Mutational analysis of a minibinder against a Thermaceae alkyl hydroperoxide reductase

The starting design was a 64-residue minibinder modelled with its first helix lying across its target, a Thermaceae protein of the alkyl hydroperoxide reductase/thiol specific antioxidant/Mal allergen family. All structures and binding effects described here are computed predictions that would need testing by experiment.

Target sequence: MSLKAGDPLPNATVLSANLEPVNLRTYAAGKPRVILFFPAVFTRVCEKELCTFRDDLARYNQLGAEVLGISVDLPFSQQVFAKQYGIPFPLFSDFNKEAIRAFGVVLPDLKGLRELAQRAVFVADGEGVVRWAWVAEHPGLEPPYAEVERAVRALESAGMQEA

Starting binder sequence: ELSEEEILQESFAYFLADNKGASEAEVADFYREYRAVQDEETKKFYLEDKDGERYTFGEVLGID

Predicted complex (target, then binder):
Amino acid sequence: MSLKAGDPLPNATVLSANLEPVNLRTYAAGKPRVILFFPAVFTRVCEKELCTFRDDLARYNQLGAEVLGISVDLPFSQQVFAKQYGIPFPLFSDFNKEAIRAFGVVLPDLKGLRELAQRAVFVADGEGVVRWAWVAEHPGLEPPYAEVERAVRALESAGMQEA
Amino acid sequence: ELSEEEILQESFAYFLADNKGASEAEVADFYREYRAVQDEETKKFYLEDKDGERYTFGEVLGID
């Protein structure tokens, strides 16, 4: 079962471009996070998705949110991809498949490829609680970009009212 | 120091082994049949077969 609204971010470790471990619960703690899972770099839908978030990044940053991408690719191919397409937010490698298991977004089989990440988006608040989640019914579906932005904006309004 | 083409070649081979369960023989077949290349005009990366036909990585994976 994938994480849903109300669930805490798990203690899952991924690799940065510098091969350093990053804990997904603590990464950017205090800020909303937009966490993008996708099957593999250099594939058509992943290119469109990541480029769309690249183009929208300034709006997310103005809302105080951090965007990050996760796939089971090695960090090396993720770096070449990020350079090729000008992706300014981090791509973290879940090569050891810890995050896809912890988030419940394991794609068991796609054309003979096993244990890729399902395409999914999780929006977590600054306390590390998931507030909105989407998991694609099949790998060819792009995320609902407008709904993701609305979920992040809702965190800003909620935070202001409770402060 | 590996070129970006070599990095992608090696990364794709590991991806096949890890996620498709490719045997050592199947990985060797990949190295024999494909090489990663960057198109000089578009700067996009492809896998090029022995006949010079170019495929995206998603096409070779069967996703695209």
């Amino acid at each position: 079962m994938s994480l849903k609204a109300g669930d805490p971010l798990p203690n899952a470790t991924v690799l940065s471009a510098n091969l350093e471990p990053v804990n997904l619960r603590t990464y950017a703690a205090g800020k909303p996070r937009v966490i993008l899972f996708f099957p593999a770099v250099f594939t058509r839908v992943c290119e469109k998705e990541l480029c769309t978030f690249r183009d929208d990044l300034a709006r997310y940053n103005q809302l105080g949110a951090e965007v990050l991408g996760i796939s089971v690719d090695l960090p090396f191919s993720q770096q070449v991809f990020a350079k090729q397409y000008g992706i300014p937010f981090p791509l973290f490698s879940d090569f050891n498949k810890e995050a896809i298991r912890a988030f419940g977004v394991v794609l068991p089989d796609l054309k003979g490829l096993r244990e890729l990440a399902q395409r999914a988006v999780f929006v977590a608040d600054g306390e590390g609680v998931v507030r909105w989640a989407w998991v694609a019914e099949h790998p060819g579906l792009e995320p609902p970009y407008a709904e993701v932005e609305r979920a992040v904006r809702a965190l800003e309004s909620a935070g202001m009212q409770e402060a | 120091e590996l070129s970006e083409e070599e990095i992608l070649q090696e990364s794709f081979a590991y991806f096949l082994a890890d996620n498709k369960g490719a045997s050592e023989a199947e990985v060797a077949d990949f190295y024999r049949e494909y090489r990663a290349v960057q198109d000089e005009e578009t700067k996009k990366f492809y896998l090029e077969d022995k006949d010079g036909e170019r495929y995206t990585f998603g096409e070779v994976l069967g996703i695209d």

In binder helix 1, I7, L8 and Y14 covered a largely nonpolar patch formed by target F42, L74, F76, S77 and V80, while E4 paired with target K83. Further along, F15 rested against target A40, D73, L113 and L116, and N19 hydrogen-bonded to the backbone of target R114. Binder F45 in strand 2 and F57 and G58 in helix 3 converged on target F42, and the binder's tail reached target T43, R44, L110 and L113. Below, residues belong to the binder unless labelled as the target's.

D18→I, in helix 1, was predicted to stabilize the complex. The aspartate had only grazed target F95 and K97, and the isoleucine made no lasting contact, so direct interactions did not explain the gain. This mutant became the current lead.

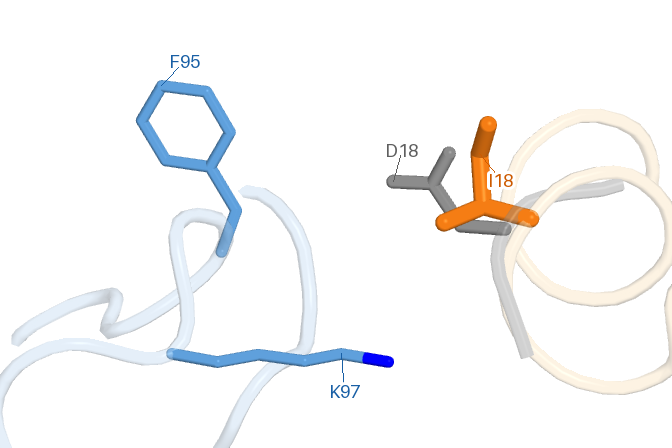
D18→I near target F95 and K97, with the old side chain in gray, the new one in orange and target residues in blue. These views use one predicted model apiece and draw its polar contacts as dashes; the text follows the consensus of the predictions, so the two can differ.

E24→A, in helix 2, was predicted to destabilize the complex relative to the current lead and was dropped. Neither residue engaged the target, and K44 even gained a salt bridge to target E47, leaving the loss unexplained.

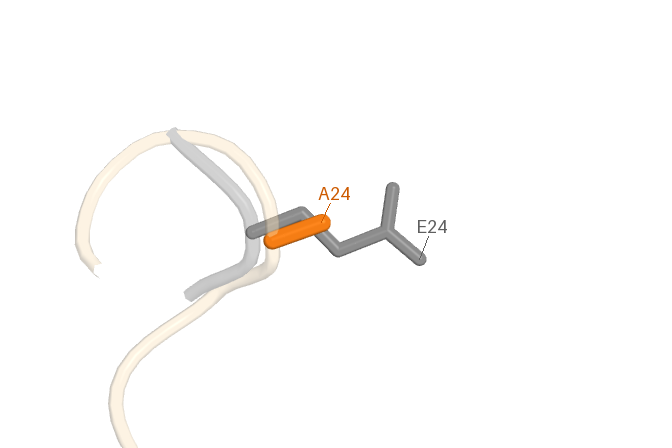
E24→A, with no target residue close enough to be drawn.

Together, F12→L and G21→A had a destabilizing predicted effect. In helix 1, F12 had packed against target F42, whereas leucine merely brushed target S77, and E4 lost touch with target V80. Loop position 21 grazed target R114 with either residue. Lost aromatic packing was a plausible cause, although the mutations were not tested separately.

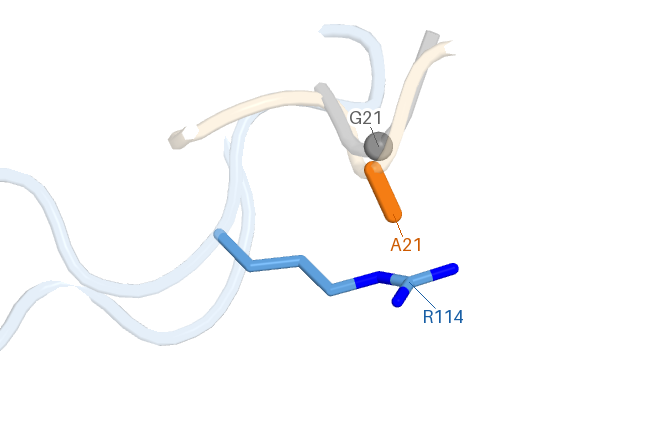
G21→A beside target R114.

The helix 3 mutation F57→L was also predicted to destabilize the complex. Phenylalanine had lightly touched target V41 and F42, and leucine settled more fully against the latter, so the contacts gave no clear reason for the decline.

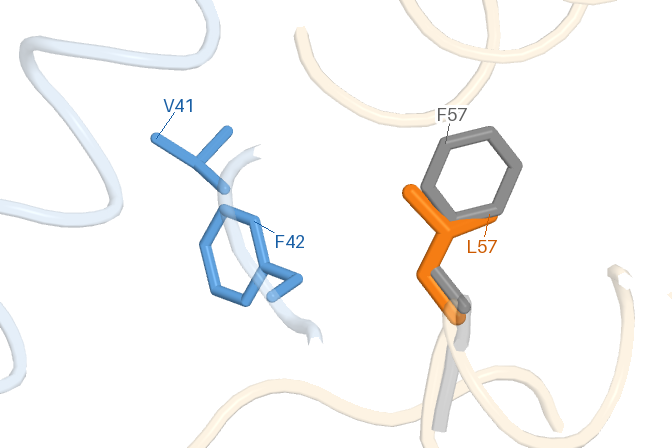
F57→L with target V41 and F42.

For N19→D, in helix 1, the prediction was a large destabilization. Aspartate retained the backbone hydrogen bond with target R114 and the packing against target L116, and turned a hydrogen bond to target K97 into a salt bridge. Stripping water from a charged group beside a leucine may have cost more than the ion pair returned.

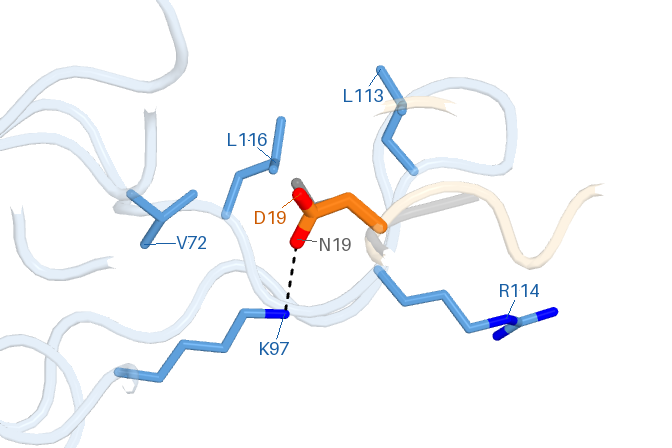
N19→D among target V72, K97, L113, R114 and L116.

G58→V, in helix 3, was predicted to destabilize the complex severely. Glycine had formed a backbone-to-backbone hydrogen bond with target F42, whereas the mutant could not be placed reliably on the target. Such a close approach of two main chains probably left little room for a side chain.

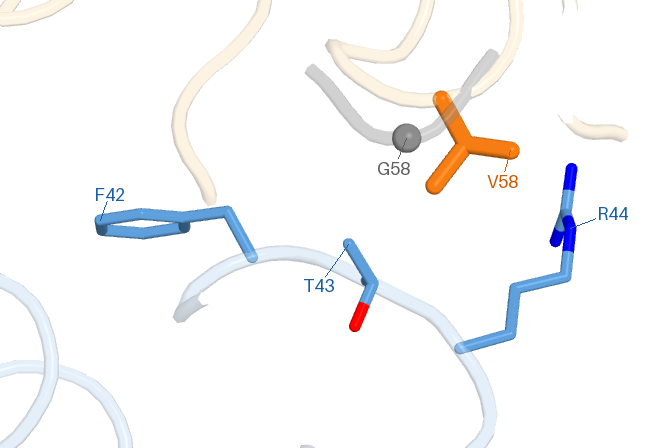
G58→V near target F42, T43 and R44.

At the same position, G58→Y was computed to be destabilizing. Tyrosine lay against target A40, T43 and L113, but the backbone bond to target F42 disappeared. F15 and N19 each traded contacts, and K20 parted from target L113. The added packing apparently did not repay the disruption of the close fit that glycine allowed.

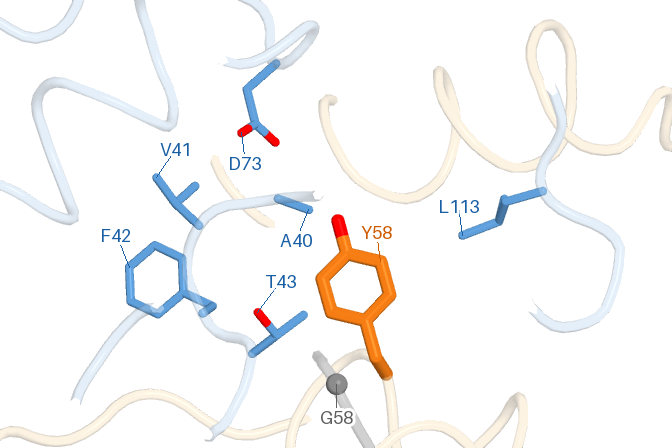
G58→Y with target A40, V41, F42, T43, D73 and L113.

L8→W, in helix 1, brought a large predicted destabilization. Leucine had fitted against target F42, S77 and V80, and tryptophan lost the serine contact. E4 also separated from target V80, although K44 reached target Y85. The indole ring was probably the wrong size or shape for this site.

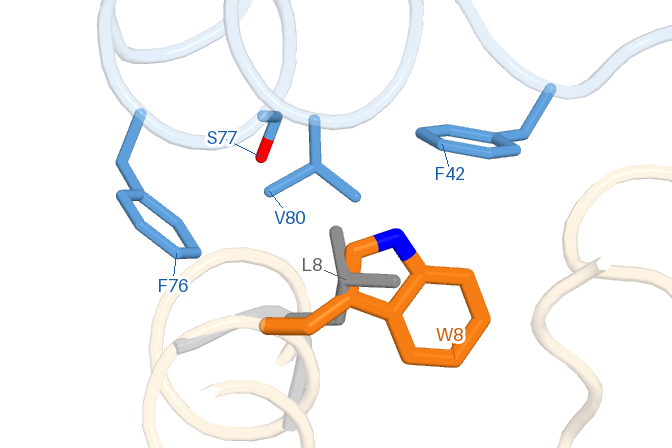
L8→W against target F42, F76, S77 and V80.

The neighbouring mutation I7→V left predicted stability essentially unchanged and was not adopted. Both residues packed against target F76, suggesting that the extra carbon of isoleucine added little.

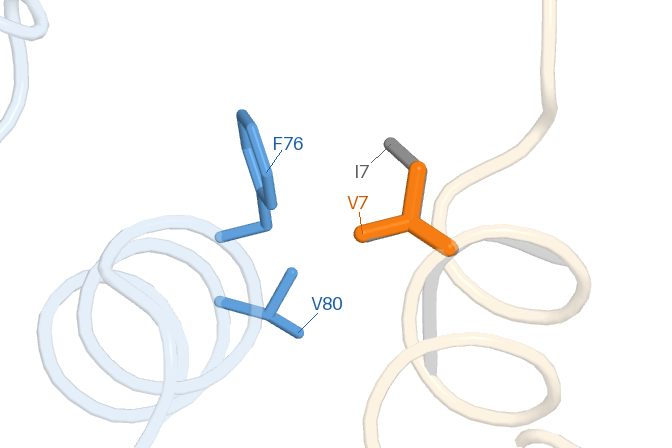
I7→V beside target F76 and V80.

A mutant combining L8→D and F15→W in helix 1 was predicted to destabilize the complex greatly. L8 had contacted target F42, S77 and V80, and F15 target A40, D73, L113 and L116, but no dependable bound arrangement emerged for the mutant. A charge in the first site, excess bulk in the second, or both could have been responsible.

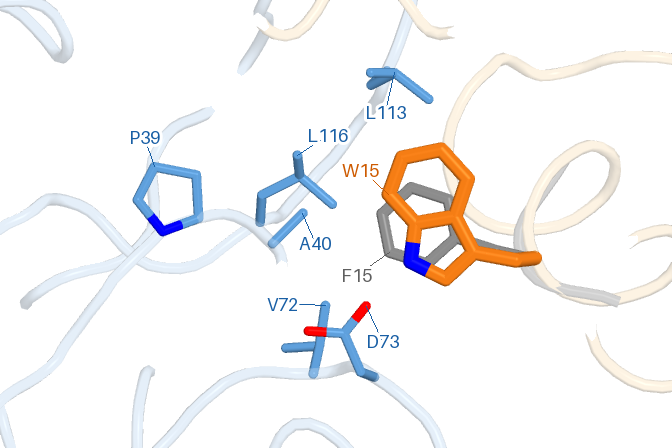
F15→W, overlaid on the earlier design's pose, with target P39, A40, V72, D73, L113 and L116.

F45→T, in strand 2, made little difference to predicted stability, and the current lead stood. Threonine gave up packing against target V80 but kept the backbone hydrogen bond to target Q84 and added a side-chain bond to it. New contacts from E4 to target K83 and Q84, and from K44 to target Y85, may have helped offset the missing ring.

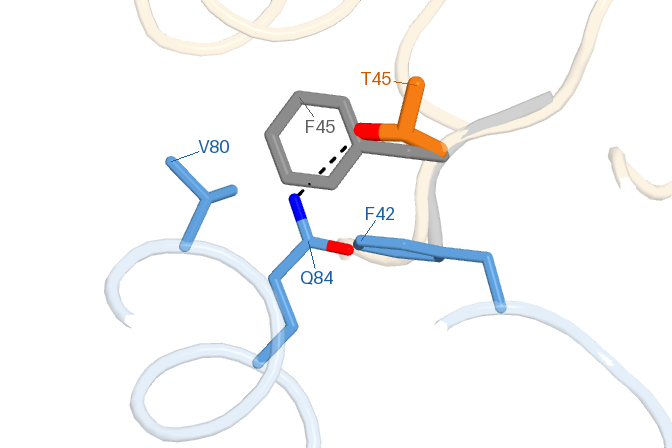
F45→T with target F42, V80 and Q84.

K20→R, in helix 1, was predicted to be neutral and was not retained. Arginine leaned on target L113 as lysine had and added a hydrogen bond to the backbone of target K111. Such bonds compete with water, which may explain the lack of benefit.

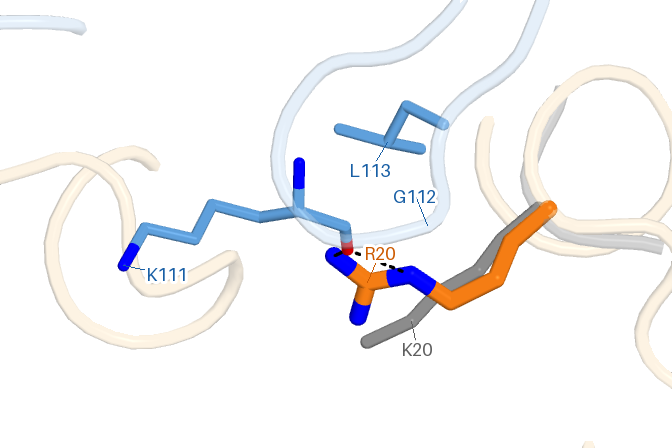
K20→R near target K111, G112 and L113.

With N19→Y, predicted stability again stayed level, leaving the current lead in place. Tyrosine preserved the contacts with target R114 and L116, exchanged the hydrogen bond to target K97 for packing against target K97 and V72, and bonded to the backbones of target V72 and F95. Meanwhile, F15 lost contact with target D73. Position 19 thus seemed to accept a large neutral side chain more readily than a negative charge.

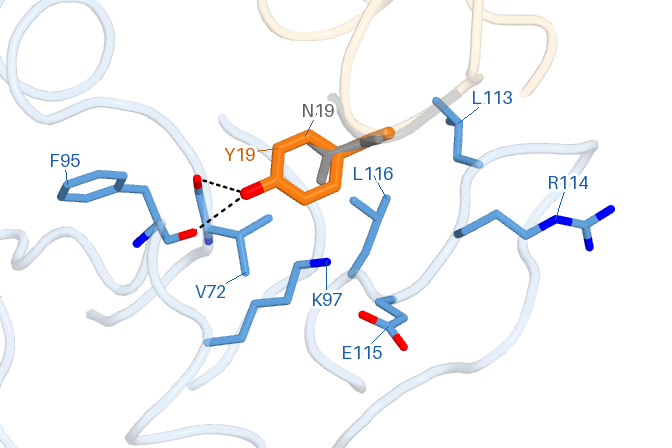
N19→Y among target V72, F95, K97, R114 and L116.

Q9→M in helix 1 and F45→L in strand 2 were jointly predicted to stabilize the complex, and both joined D18→I in the current lead. Position 9 had no persistent target contact before or after. L45 kept the backbone bond to target Q84 but lacked phenylalanine's contact with target V80. These contacts did not account for the gain, and neither mutation could be credited alone.

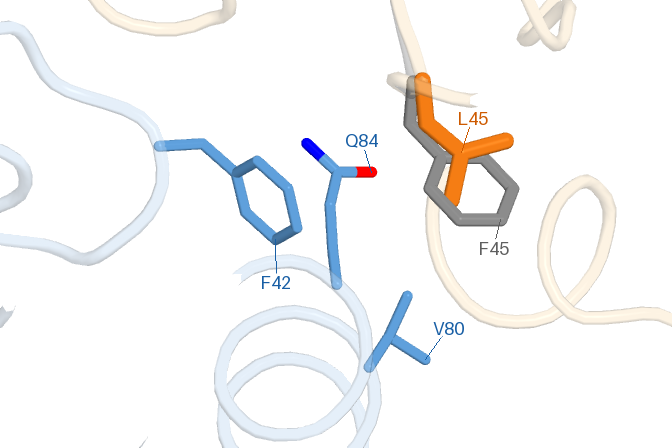
F45→L with target F42, V80 and Q84.

E4→D, early in helix 1, had no appreciable predicted effect on this new lead and was not carried forward. The shorter acid still touched target V80 and formed the salt bridge with target K83.

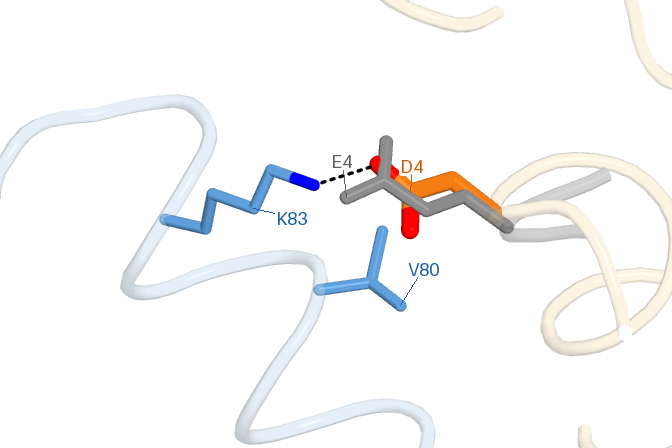
E4→D beside target V80 and K83.

Pairing L8→I with K20→F was predicted to destabilize the complex sharply. Isoleucine still met target F42, S77 and V80, phenylalanine touched target G112 as well as L113, and K44 lost its packing against target Q84. These modest changes did not explain so large an effect. Isoleucine's branching near the helix backbone or the removal of lysine's charge might have contributed.

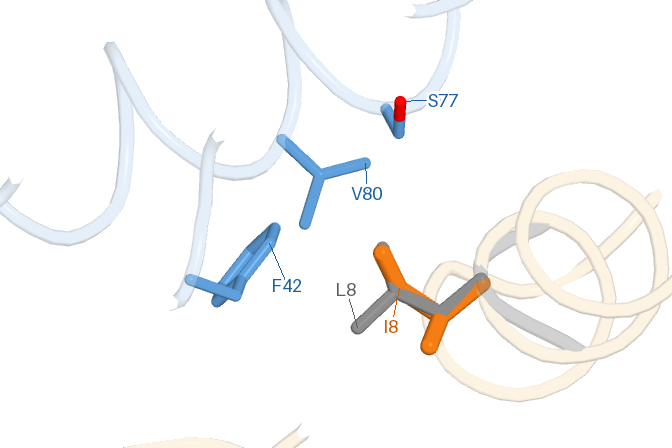
L8→I against target F42, S77 and V80.

F15→R with G58→V gave a severe predicted destabilization. The mutant had no reliable docking position, whereas F15 had nestled against target A40, D73, L113 and L116 and G58 had bonded to target F42. Arginine would be expected to suit that mostly nonpolar site poorly, but G58→V alone had behaved similarly in the earlier lead, so the arginine's share was unknown.

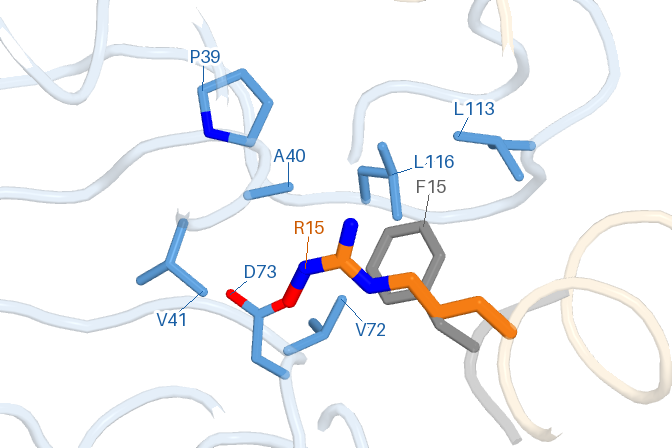
F15→R among target P39, A40, V41, V72, D73, L113 and L116.

K44→S in strand 2, combined with F57→I in helix 3, was predicted to destabilize the complex strongly. Serine lost lysine's salt bridge to target E47 and only skimmed target Q84 and Y85, where lysine had packed. Isoleucine touched target F42 without the backbone bond that F57 made in the current lead. Although N19, L45 and I63 gained contacts, L8 left target S77 and V80, and S11 left target S77. This suggested a shift of helix 1 that could not be assigned to either mutation.

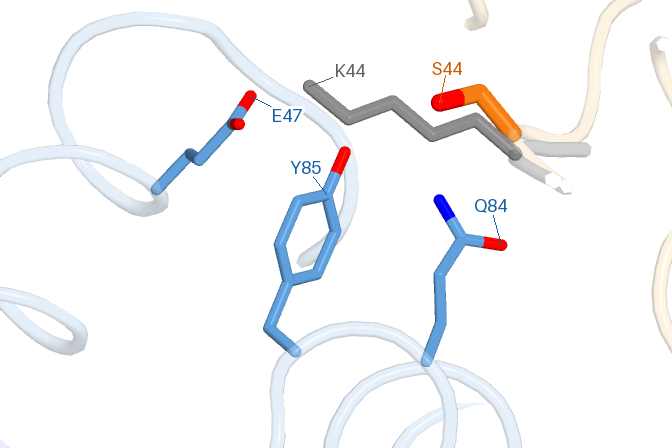
K44→S with target E47, Q84 and Y85.

For L8→F plus K20→M, a large destabilization was likewise predicted. Phenylalanine kept target F42 but lost target S77 and V80, while methionine touched target G112 in addition to L113. N19 and L45 gained contacts, but S11, F12 and N19 lost links to target S77, F42 and K97, respectively. The resemblance to L8→W pointed to a poor aromatic fit at position 8, without excluding a cost from K20→M.

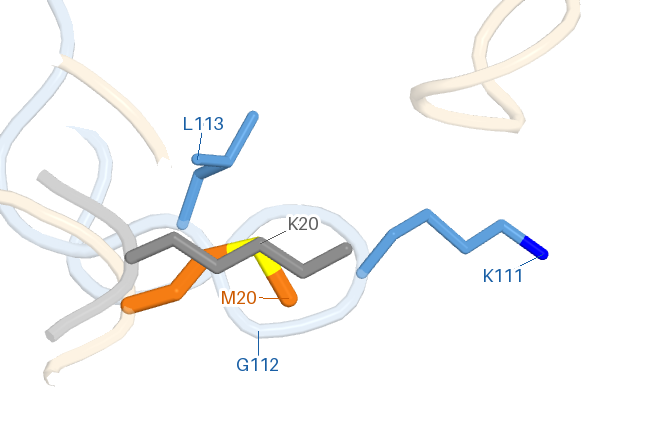
K20→M near target K111, G112 and L113.

The best design overall carried D18→I, Q9→M and F45→L. Its interface was modelled with confidence, and its complex was predicted to be far more stable than that of the starting design.

Final binder sequence: ELSEEEILMESFAYFLAINKGASEAEVADFYREYRAVQDEETKKLYLEDKDGERYTFGEVLGID

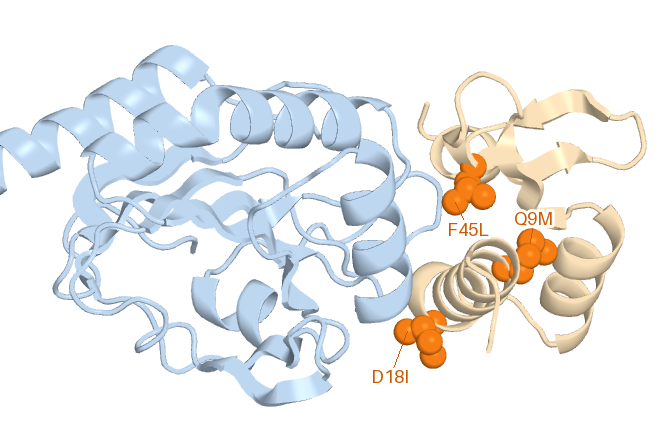
The final complex, with the target in pale blue, the binder in pale orange and side chains that differ from the start as orange spheres.

For this target, the predictions favored closely fitted nonpolar side chains supported by backbone hydrogen bonds. That meant leucine at position 8 against target F42, S77 and V80, glycine at 58 and phenylalanine at 57 beside target F42, and an uncharged hydrogen-bonding residue at 19, either asparagine or tyrosine. F12 on target F42, F15 against target L113 and L116, and K44 opposite target E47 also appeared worth keeping, although they were changed only in double mutants.

The predictions tolerated either acid at position 4, valine at 7, arginine at 20 and threonine at 45. They favored isoleucine at 18, methionine at 9 together with leucine at 45, and glutamate over alanine at 24, for reasons the contacts did not reveal. The clearest things they indicated avoiding were a bulky aromatic at 8, a negative charge at 19 and a side chain that crowds the backbone contact at 58.